Side-chain mutations in a minibinder against a bacterial SCP orthologue domain

The surface that the binder covers is built around a pair of consecutive prolines and the strand that follows them, with a helix alongside and charged side chains at the margins. It belongs to the target, a bacterial SCP orthologue domain-containing protein from Actinomycetes. All structures and binding effects described here come from computational prediction rather than measurement.

Target sequence: MRDAVRVLLGALADLAPGRSVEVRVPPYGAIQCVAGPRHTRGTPPNVIETDPRTWIDLATGRSSWADAVNSGRVRASGNRADLTPYLPLAGRTPTAGAAGEA

Starting minibinder, 93 residues: GVKNFSKEEKKILKKIIKPMYEANLLNKGKYDAYSIDKDFFKQSMRYWKRELKKEGISSKSIKKIVDYMEDFYEKYKDGFSKKDFEASLKELN

Structure prediction before any mutation:
């Protein structure tokens, strides 16, 4: 459980490097990801929080983002707190160092 | 004191403490490298309470573990070094 959560959080950070969204998977880790404006004082932060089992299921494609949010297994706060473009992580091309192609 | 904890309860405490230290290393760019984020700690303990109940750990044992970890958080919230981590695991042996 622990190692899978941490590896998959690292993969998300590599796939979508940035500081605009925080993804929290207590007790095992949290990262920042996704390009865009960093959180500034006076605006709501973009935070995604979920449990380790749900995180692994999302990252591996066993659950959809929509189902996890609708069932309350994911708490997403802020306008940019949506990981749909990056899930599942398997088979995705990392955006780090490749952003110049678009 | 840790003398009142069973071998199983001490194993559970190690299982809780190790990821907490490792999560701080993963988040170093966001958090103070040695501090323990209050919200992350609270959500981590909610996770562990649920998992321990599912594993059939008694309510008495869960309360002992939670109380120990709350004191642990208060002791280390502003500084939790590698040396502190190693000492905390050693105390549970």
């Amino acid at each position: 459980m622990r190692d899978a959560v941490r590896v998959l959080l690292g993969a998300l950070a590599d796939l979508a490097p940035g500081r605009s969204v925080e993804v929290r998977v207590p007790p095992y880790g949290a990262i920042q990801c996704v390009a865009g404006p960093r959180h500034t004082r006076g605006t709501p932060p973009n935070v995604i929080e979920t449990d380790p089992r749900t995180w692994i299921d999302l990252a591996t494609g066993r659950s959809s983002w929509a189902d996890a949010v609708n069932s309350g297994r994911v708490r997403a706060s802020g306008n940019r707190a949506d990981l749909t473009p990056y899930l599942p992580l398997a088979g995705r091309t990392p955006t780090a160092g490749a952003a110049g192609e678009a | 004191g840790v003398k009142n904890f069973s071998k199983e309860e001490k194993k559970i405490l190690k299982k809780i403490i190790k990821p907490m230290y490792e999560a701080n290393l993963l988040n170093k760019g966001k958090y103070d490298a040695y501090s323990i984020d209050k919200d992350f700690f609270k959500q981590s303990m909610r996770y562990w309470k649920r998992e321990l109940k599912k594993e059939g750990i008694s309510s008495k044992s869960i309360k002992k573990i939670v109380d120990y970890m709350e004191d642990f958080y208060e002791k280390y919230k502003d500084g939790f070094s590698k040396k502190d981590f190693e000492a905390s695991l050693k105390e549970l042996n």

The binder meets this surface mainly through two helices. From the first, P19, L26, N27 and K30 rest against target Y28, I31, A30 and Q32, respectively. From the second, F40, S44, Y47 and W48 gather around target P27. Binder E22 and D37 form salt bridges with target R2 and R24. Each variant is made from, and compared with, the working design, meaning the best sequence so far.

The first variant, F40R, replaces a second-helix phenylalanine that lies against target P26, P27 and G29. Predicted affinity falls sharply. No reliable bound arrangement emerges, plausibly because a flexible, charged side chain is a poor substitute for a flat ring on this nonpolar patch.

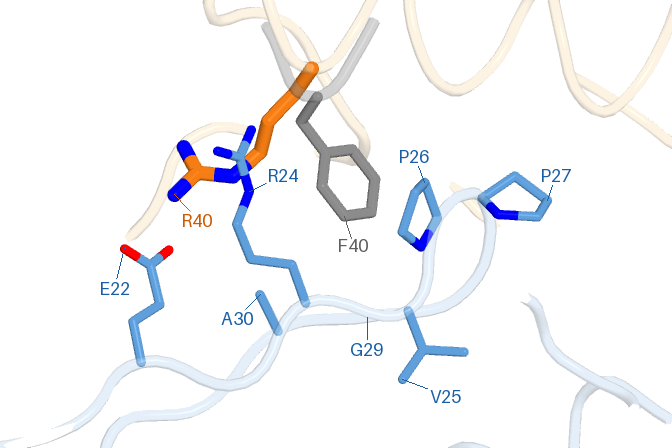
F40R overlaid on the earlier pose near target P26, P27 and G29, with the old side chain gray, the new one orange and target residues blue. Here and below, any dashes link polar atoms that lie close in one sampled model; the text follows the consensus of the predictions, so the two can differ.

A33E alters a binder loop alanine that has no consistent contact with the target. Predicted binding is essentially unchanged, and the mutation is not kept. The glutamate finds no partner either, and contacts appearing elsewhere with target R6 and R19 bring no net benefit.

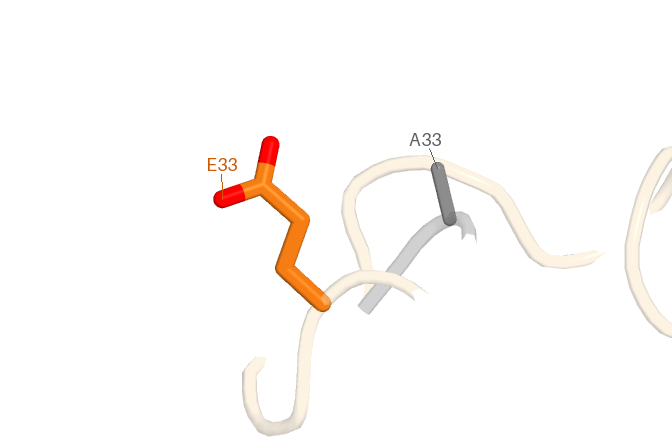
A33E, with no target residue near enough to be drawn.

In the second helix, S44V changes a serine that touches target P27. This variant is predicted to bind worse. Its placement on the target is uncertain, but the branched valine may be too bulky for the space beside the proline, or less suited to the helix.

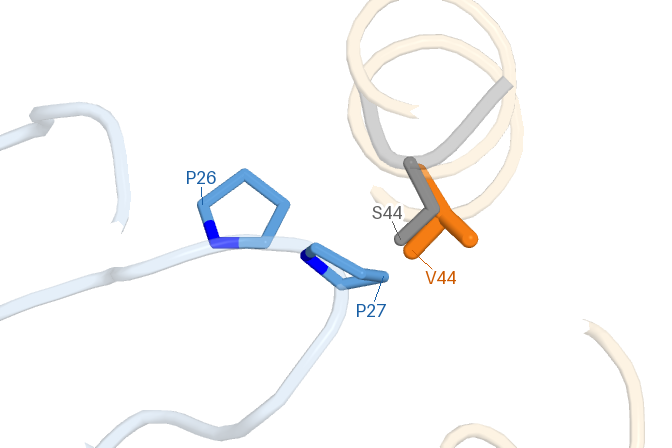
S44V overlaid on the earlier pose beside target P26 and P27.

Y47K, one helical turn along, replaces a tyrosine that spans target P27, Y28 and P52. The result is a large predicted loss. The complex can no longer be modelled with confidence, and lysine presumably lacks the broad face needed to cover these three rings.

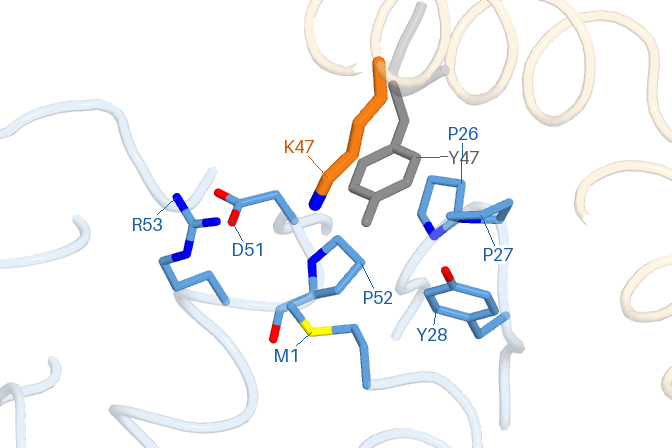
Y47K overlaid on the earlier pose near target P27, Y28 and P52.

Y47R exchanges the same tyrosine, with the same partners, for arginine. Predicted binding is much weaker. No dependable pose is found, which suggests that a planar but charged guanidinium group cannot stand in for an aromatic ring here.

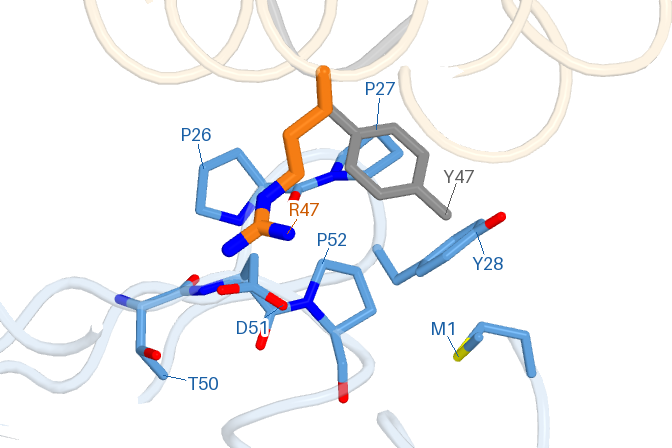
Y47R overlaid on the earlier pose near target P27, Y28 and P52.

With F40S, a serine takes the place of the ring covering target P26, P27 and G29. The mutation is predicted to diminish binding greatly, and it leaves the binder without a well-defined position. Since a small neutral residue fares as poorly as arginine, removal of the phenyl ring is the likely common cause.

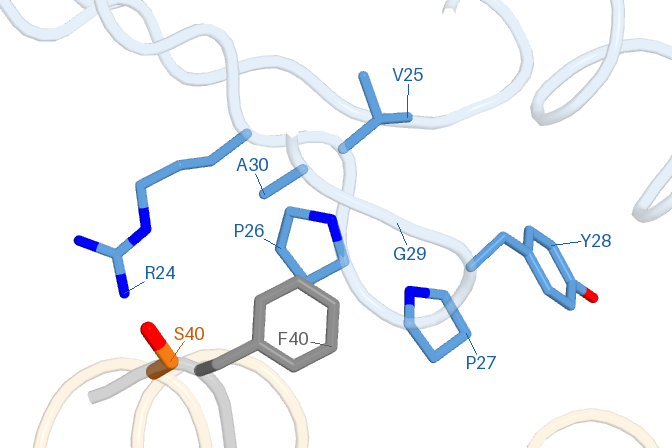
F40S overlaid on the earlier pose near target P26, P27 and G29.

Y47T puts a short, uncharged threonine where tyrosine meets target P27, Y28 and P52. Predicted affinity drops steeply, again without a trustworthy pose. Added positive charge therefore seems insufficient to explain the losses at this position, since all three replacements share the absence of a ring.

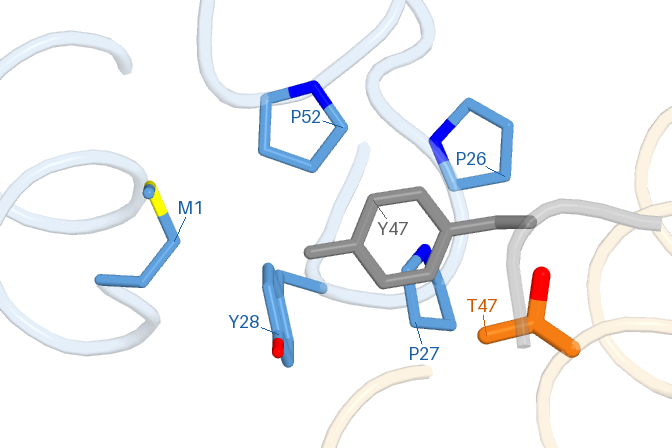
Y47T with target P27, Y28 and P52.

At the end of the first helix, K30P replaces a lysine that leans on target Q32. Predicted binding stays about level, so the starting sequence remains the working design. Proline makes no lasting target contact, implying that the lysine contributes little. Its location at the helix end may explain why proline is tolerated.

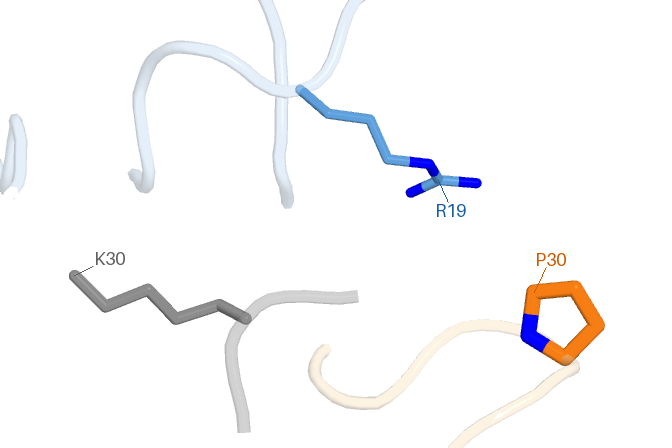
K30P with target R19.

P19V changes a proline within the first helix that contacts target Y28. The variant is predicted to bind better and becomes the working design. Valine reaches both target P27 and Y28, while binder A23 now meets target Y28 and binder L26 meets target R6. Broader nonpolar contact may be responsible, as may a more regular helix once the backbone amide hydrogen is restored.

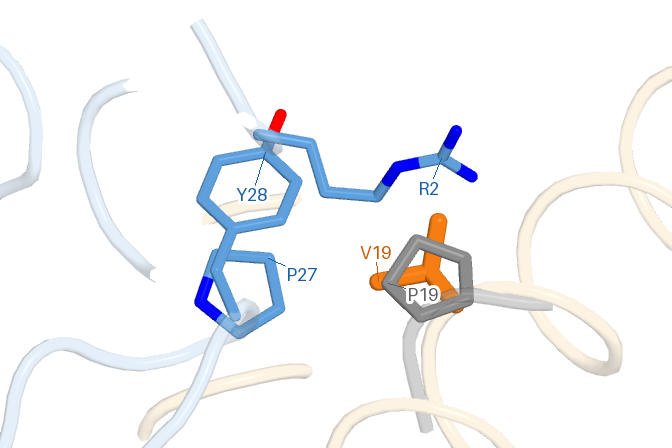
P19V with target R2, P27 and Y28.

L26F enlarges a first-helix leucine seated against target R6, G29 and I31. Predicted affinity rises, and the mutation is carried forward. Phenylalanine keeps those partners and adds target L9, probably filling the space between the target's helix and strand more completely. Binder E22 also gains a salt bridge to target R6, and binder Y31 settles against target G10 and A13.

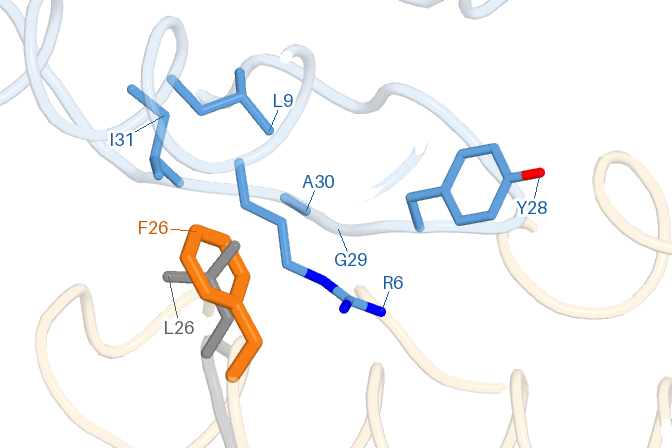
L26F with target R6, L9, G29 and I31.

Y47F removes the hydroxyl from a tyrosine that, in the working design, touches target P27 and P52 and hydrogen-bonds to target Y28. There is no appreciable predicted change, and tyrosine stays. Phenylalanine lies against all three residues without the hydrogen bond. Together with the lysine, arginine and threonine variants, this points to the aromatic ring as the feature that matters.

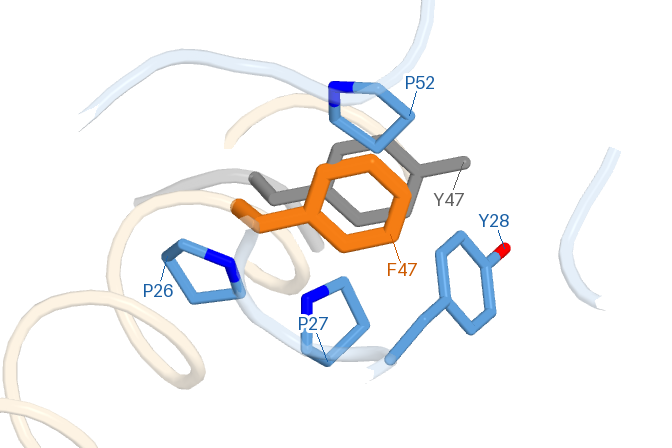
Y47F with target P27, Y28 and P52.

K30Y returns to the lysine ending the first helix, which now only grazes target D14. The mutation is predicted to boost binding and joins the working design. Tyrosine covers target A13 and I31, a nonpolar contact that neither lysine nor proline supplies. Its neighbor, binder Y31, shifts from target G10 and A13 to target A30 and E22, hydrogen-bonding to the latter, while binder D32 loses a backbone hydrogen bond to target Q32. The benefit could come from both the new ring and this rearrangement.

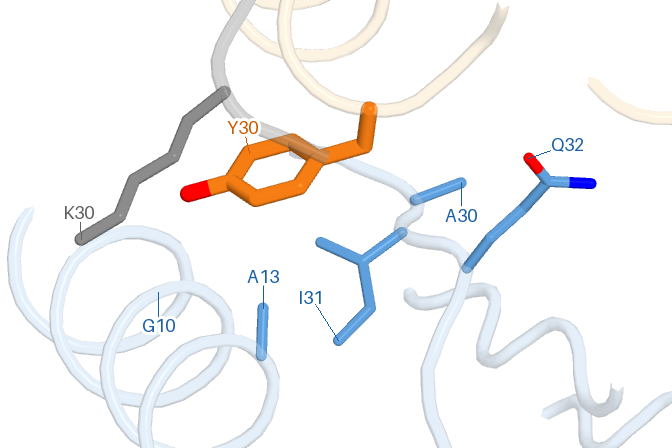
K30Y with target A13, A30, I31 and Q32.

In the second helix, Q43L replaces a glutamine that sits against target P26 and E49 and hydrogen-bonds to that glutamate. Predicted binding is weaker. Leucine touches both residues but cannot donate a hydrogen bond, so the cost probably comes from placing a nonpolar group beside the carboxylate.

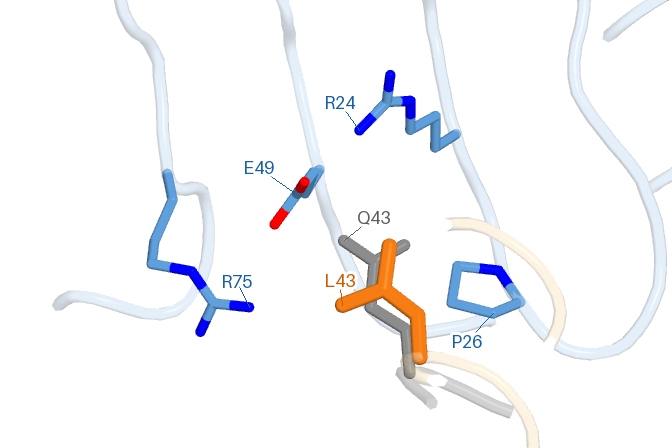
Q43L with target P26 and E49.

A23E introduces glutamate at a first-helix alanine that abuts target Y28. A predicted loss follows. The contact with Y28 persists, but a larger, charged group is probably hard to accommodate there. Elsewhere, binder Q43 loses its hydrogen bond to target E49, and new contacts from binder D37 to target R24 and binder F40 to target V25 do not compensate.

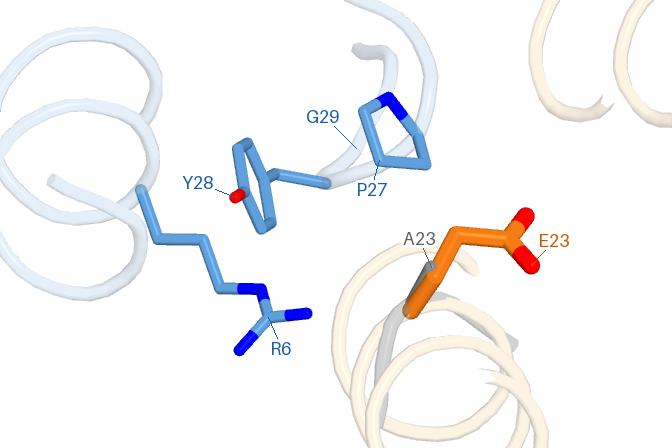
A23E with target R6, P27, Y28 and G29.

W48F shrinks a second-helix tryptophan that borders target P27. Predicted affinity holds roughly steady, and tryptophan is retained. Phenylalanine touches the same proline, so the smaller ring appears sufficient. A salt bridge from binder D37 to target R24 forms as the hydrogen bond from binder Q43 to target E49 disappears.

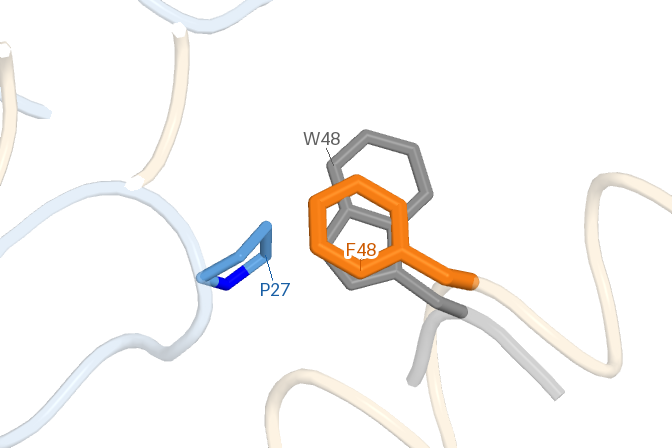
W48F with target P27.

Q43R places arginine at the glutamine that contacts target P26 and hydrogen-bonds to target E49. The variant is predicted to bind about as well as the working design and is not adopted. Arginine keeps both partners and forms a salt bridge with E49, preserving a polar interaction that leucine lacks, but it also approaches target R75. Binder D39 likewise pairs with target R24 while nearing target E49. Attraction and repulsion may roughly cancel.

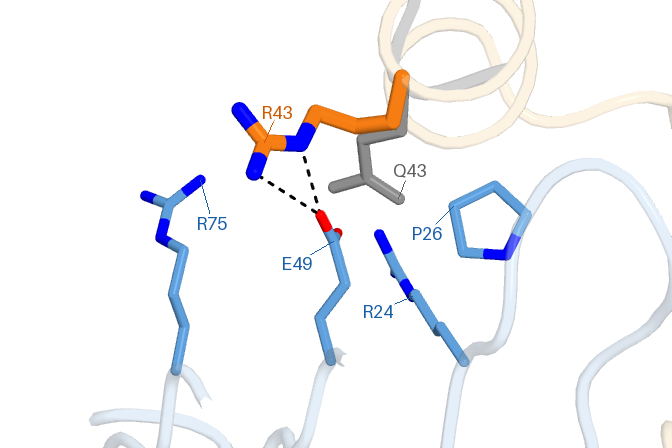
Q43R with target R24, P26, E49 and R75.

D37S alters a binder loop aspartate that now only brushes target R24. Predicted binding hardly moves, and aspartate remains. Serine has no regular target contact, consistent with a peripheral position that contributes little.

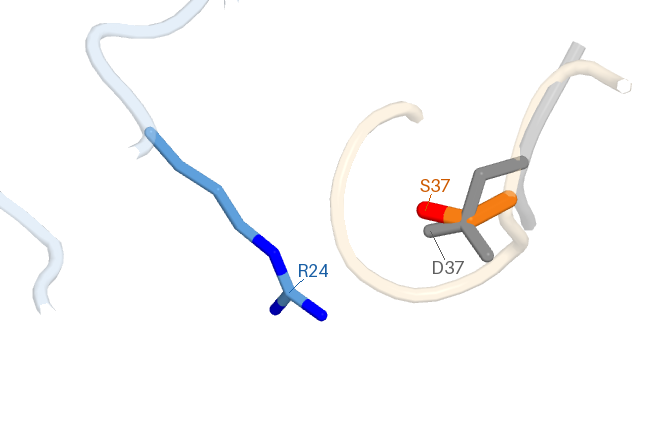
D37S with target R24.

F26Y adds a hydroxyl to the first-helix ring lodged among target R6, L9, G29 and I31. The variant is predicted to bind far worse. Tyrosine retains all these partners and even hydrogen-bonds to the backbone of target R6, so the contacts alone do not explain the result. One possibility is that crowding the hydroxyl into this site and stripping away its water costs more than the bond returns.

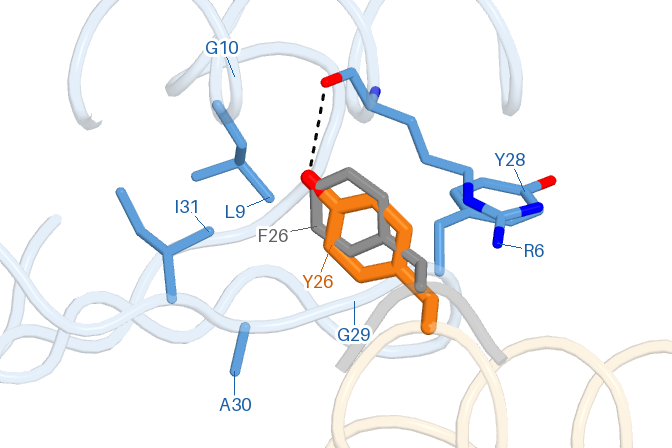
F26Y with target R6, L9, G29 and I31.

N27D changes a first-helix asparagine that lies along target G29 and A30 and hydrogen-bonds to the A30 backbone. Predicted affinity falls. Aspartate still bonds to that backbone but loses contact with G29. Binder Q43 also loses its hydrogen bond to target E49, while binder D37 pairs with target R24. A negative charge held against the strand is probably less favorable than a neutral amide.

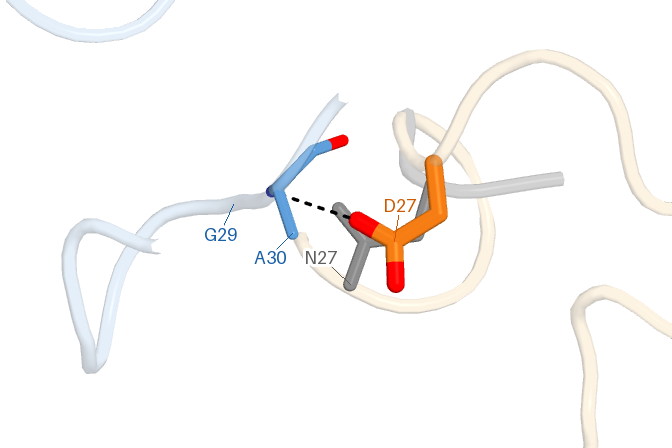
N27D with target G29 and A30.

The best design overall combines P19V, L26F and K30Y. Its predicted binding is much stronger than that of the starting sequence, and its interface is modelled with confidence.

Final sequence: GVKNFSKEEKKILKKIIKVMYEANLFNKGYYDAYSIDKDFFKQSMRYWKRELKKEGISSKSIKKIVDYMEDFYEKYKDGFSKKDFEASLKELN

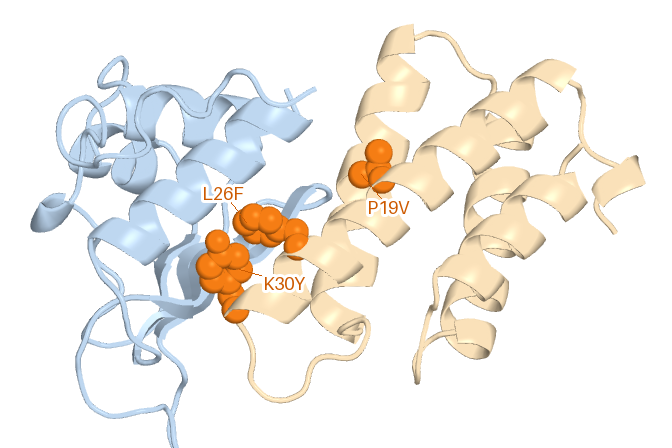
The final complex, with the target pale blue, the binder pale orange and the side chains changed by P19V, L26F and K30Y as orange spheres.

Against this target, the predictions favor aromatic coverage of two neighboring nonpolar areas. Around target P26, P27, Y28 and P52, the binder relies on phenylalanine at position 40 and tyrosine or phenylalanine at 47, supported by valine at 19 and either tryptophan or phenylalanine at 48. Toward target L9, A13 and I31, the preferred binder residues are phenylalanine at 26 and tyrosine at 30. Between the rings, the models favor small side chains at binder positions 23 and 44, a neutral asparagine at 27 for the backbone of target A30, and a hydrogen-bond donor at 43, glutamine or arginine, for target E49.

The predictions argue against charged or small polar replacements at binder positions 40 and 47, a ring hydroxyl at 26, acidic residues at 23 and 27, valine at 44 and leucine at 43. The charge changes tried at binder loop positions 33 and 37 make little difference. An extra salt bridge or hydrogen bond does not by itself signal improvement, whereas every predicted gain here comes with wider nonpolar contact from the first helix.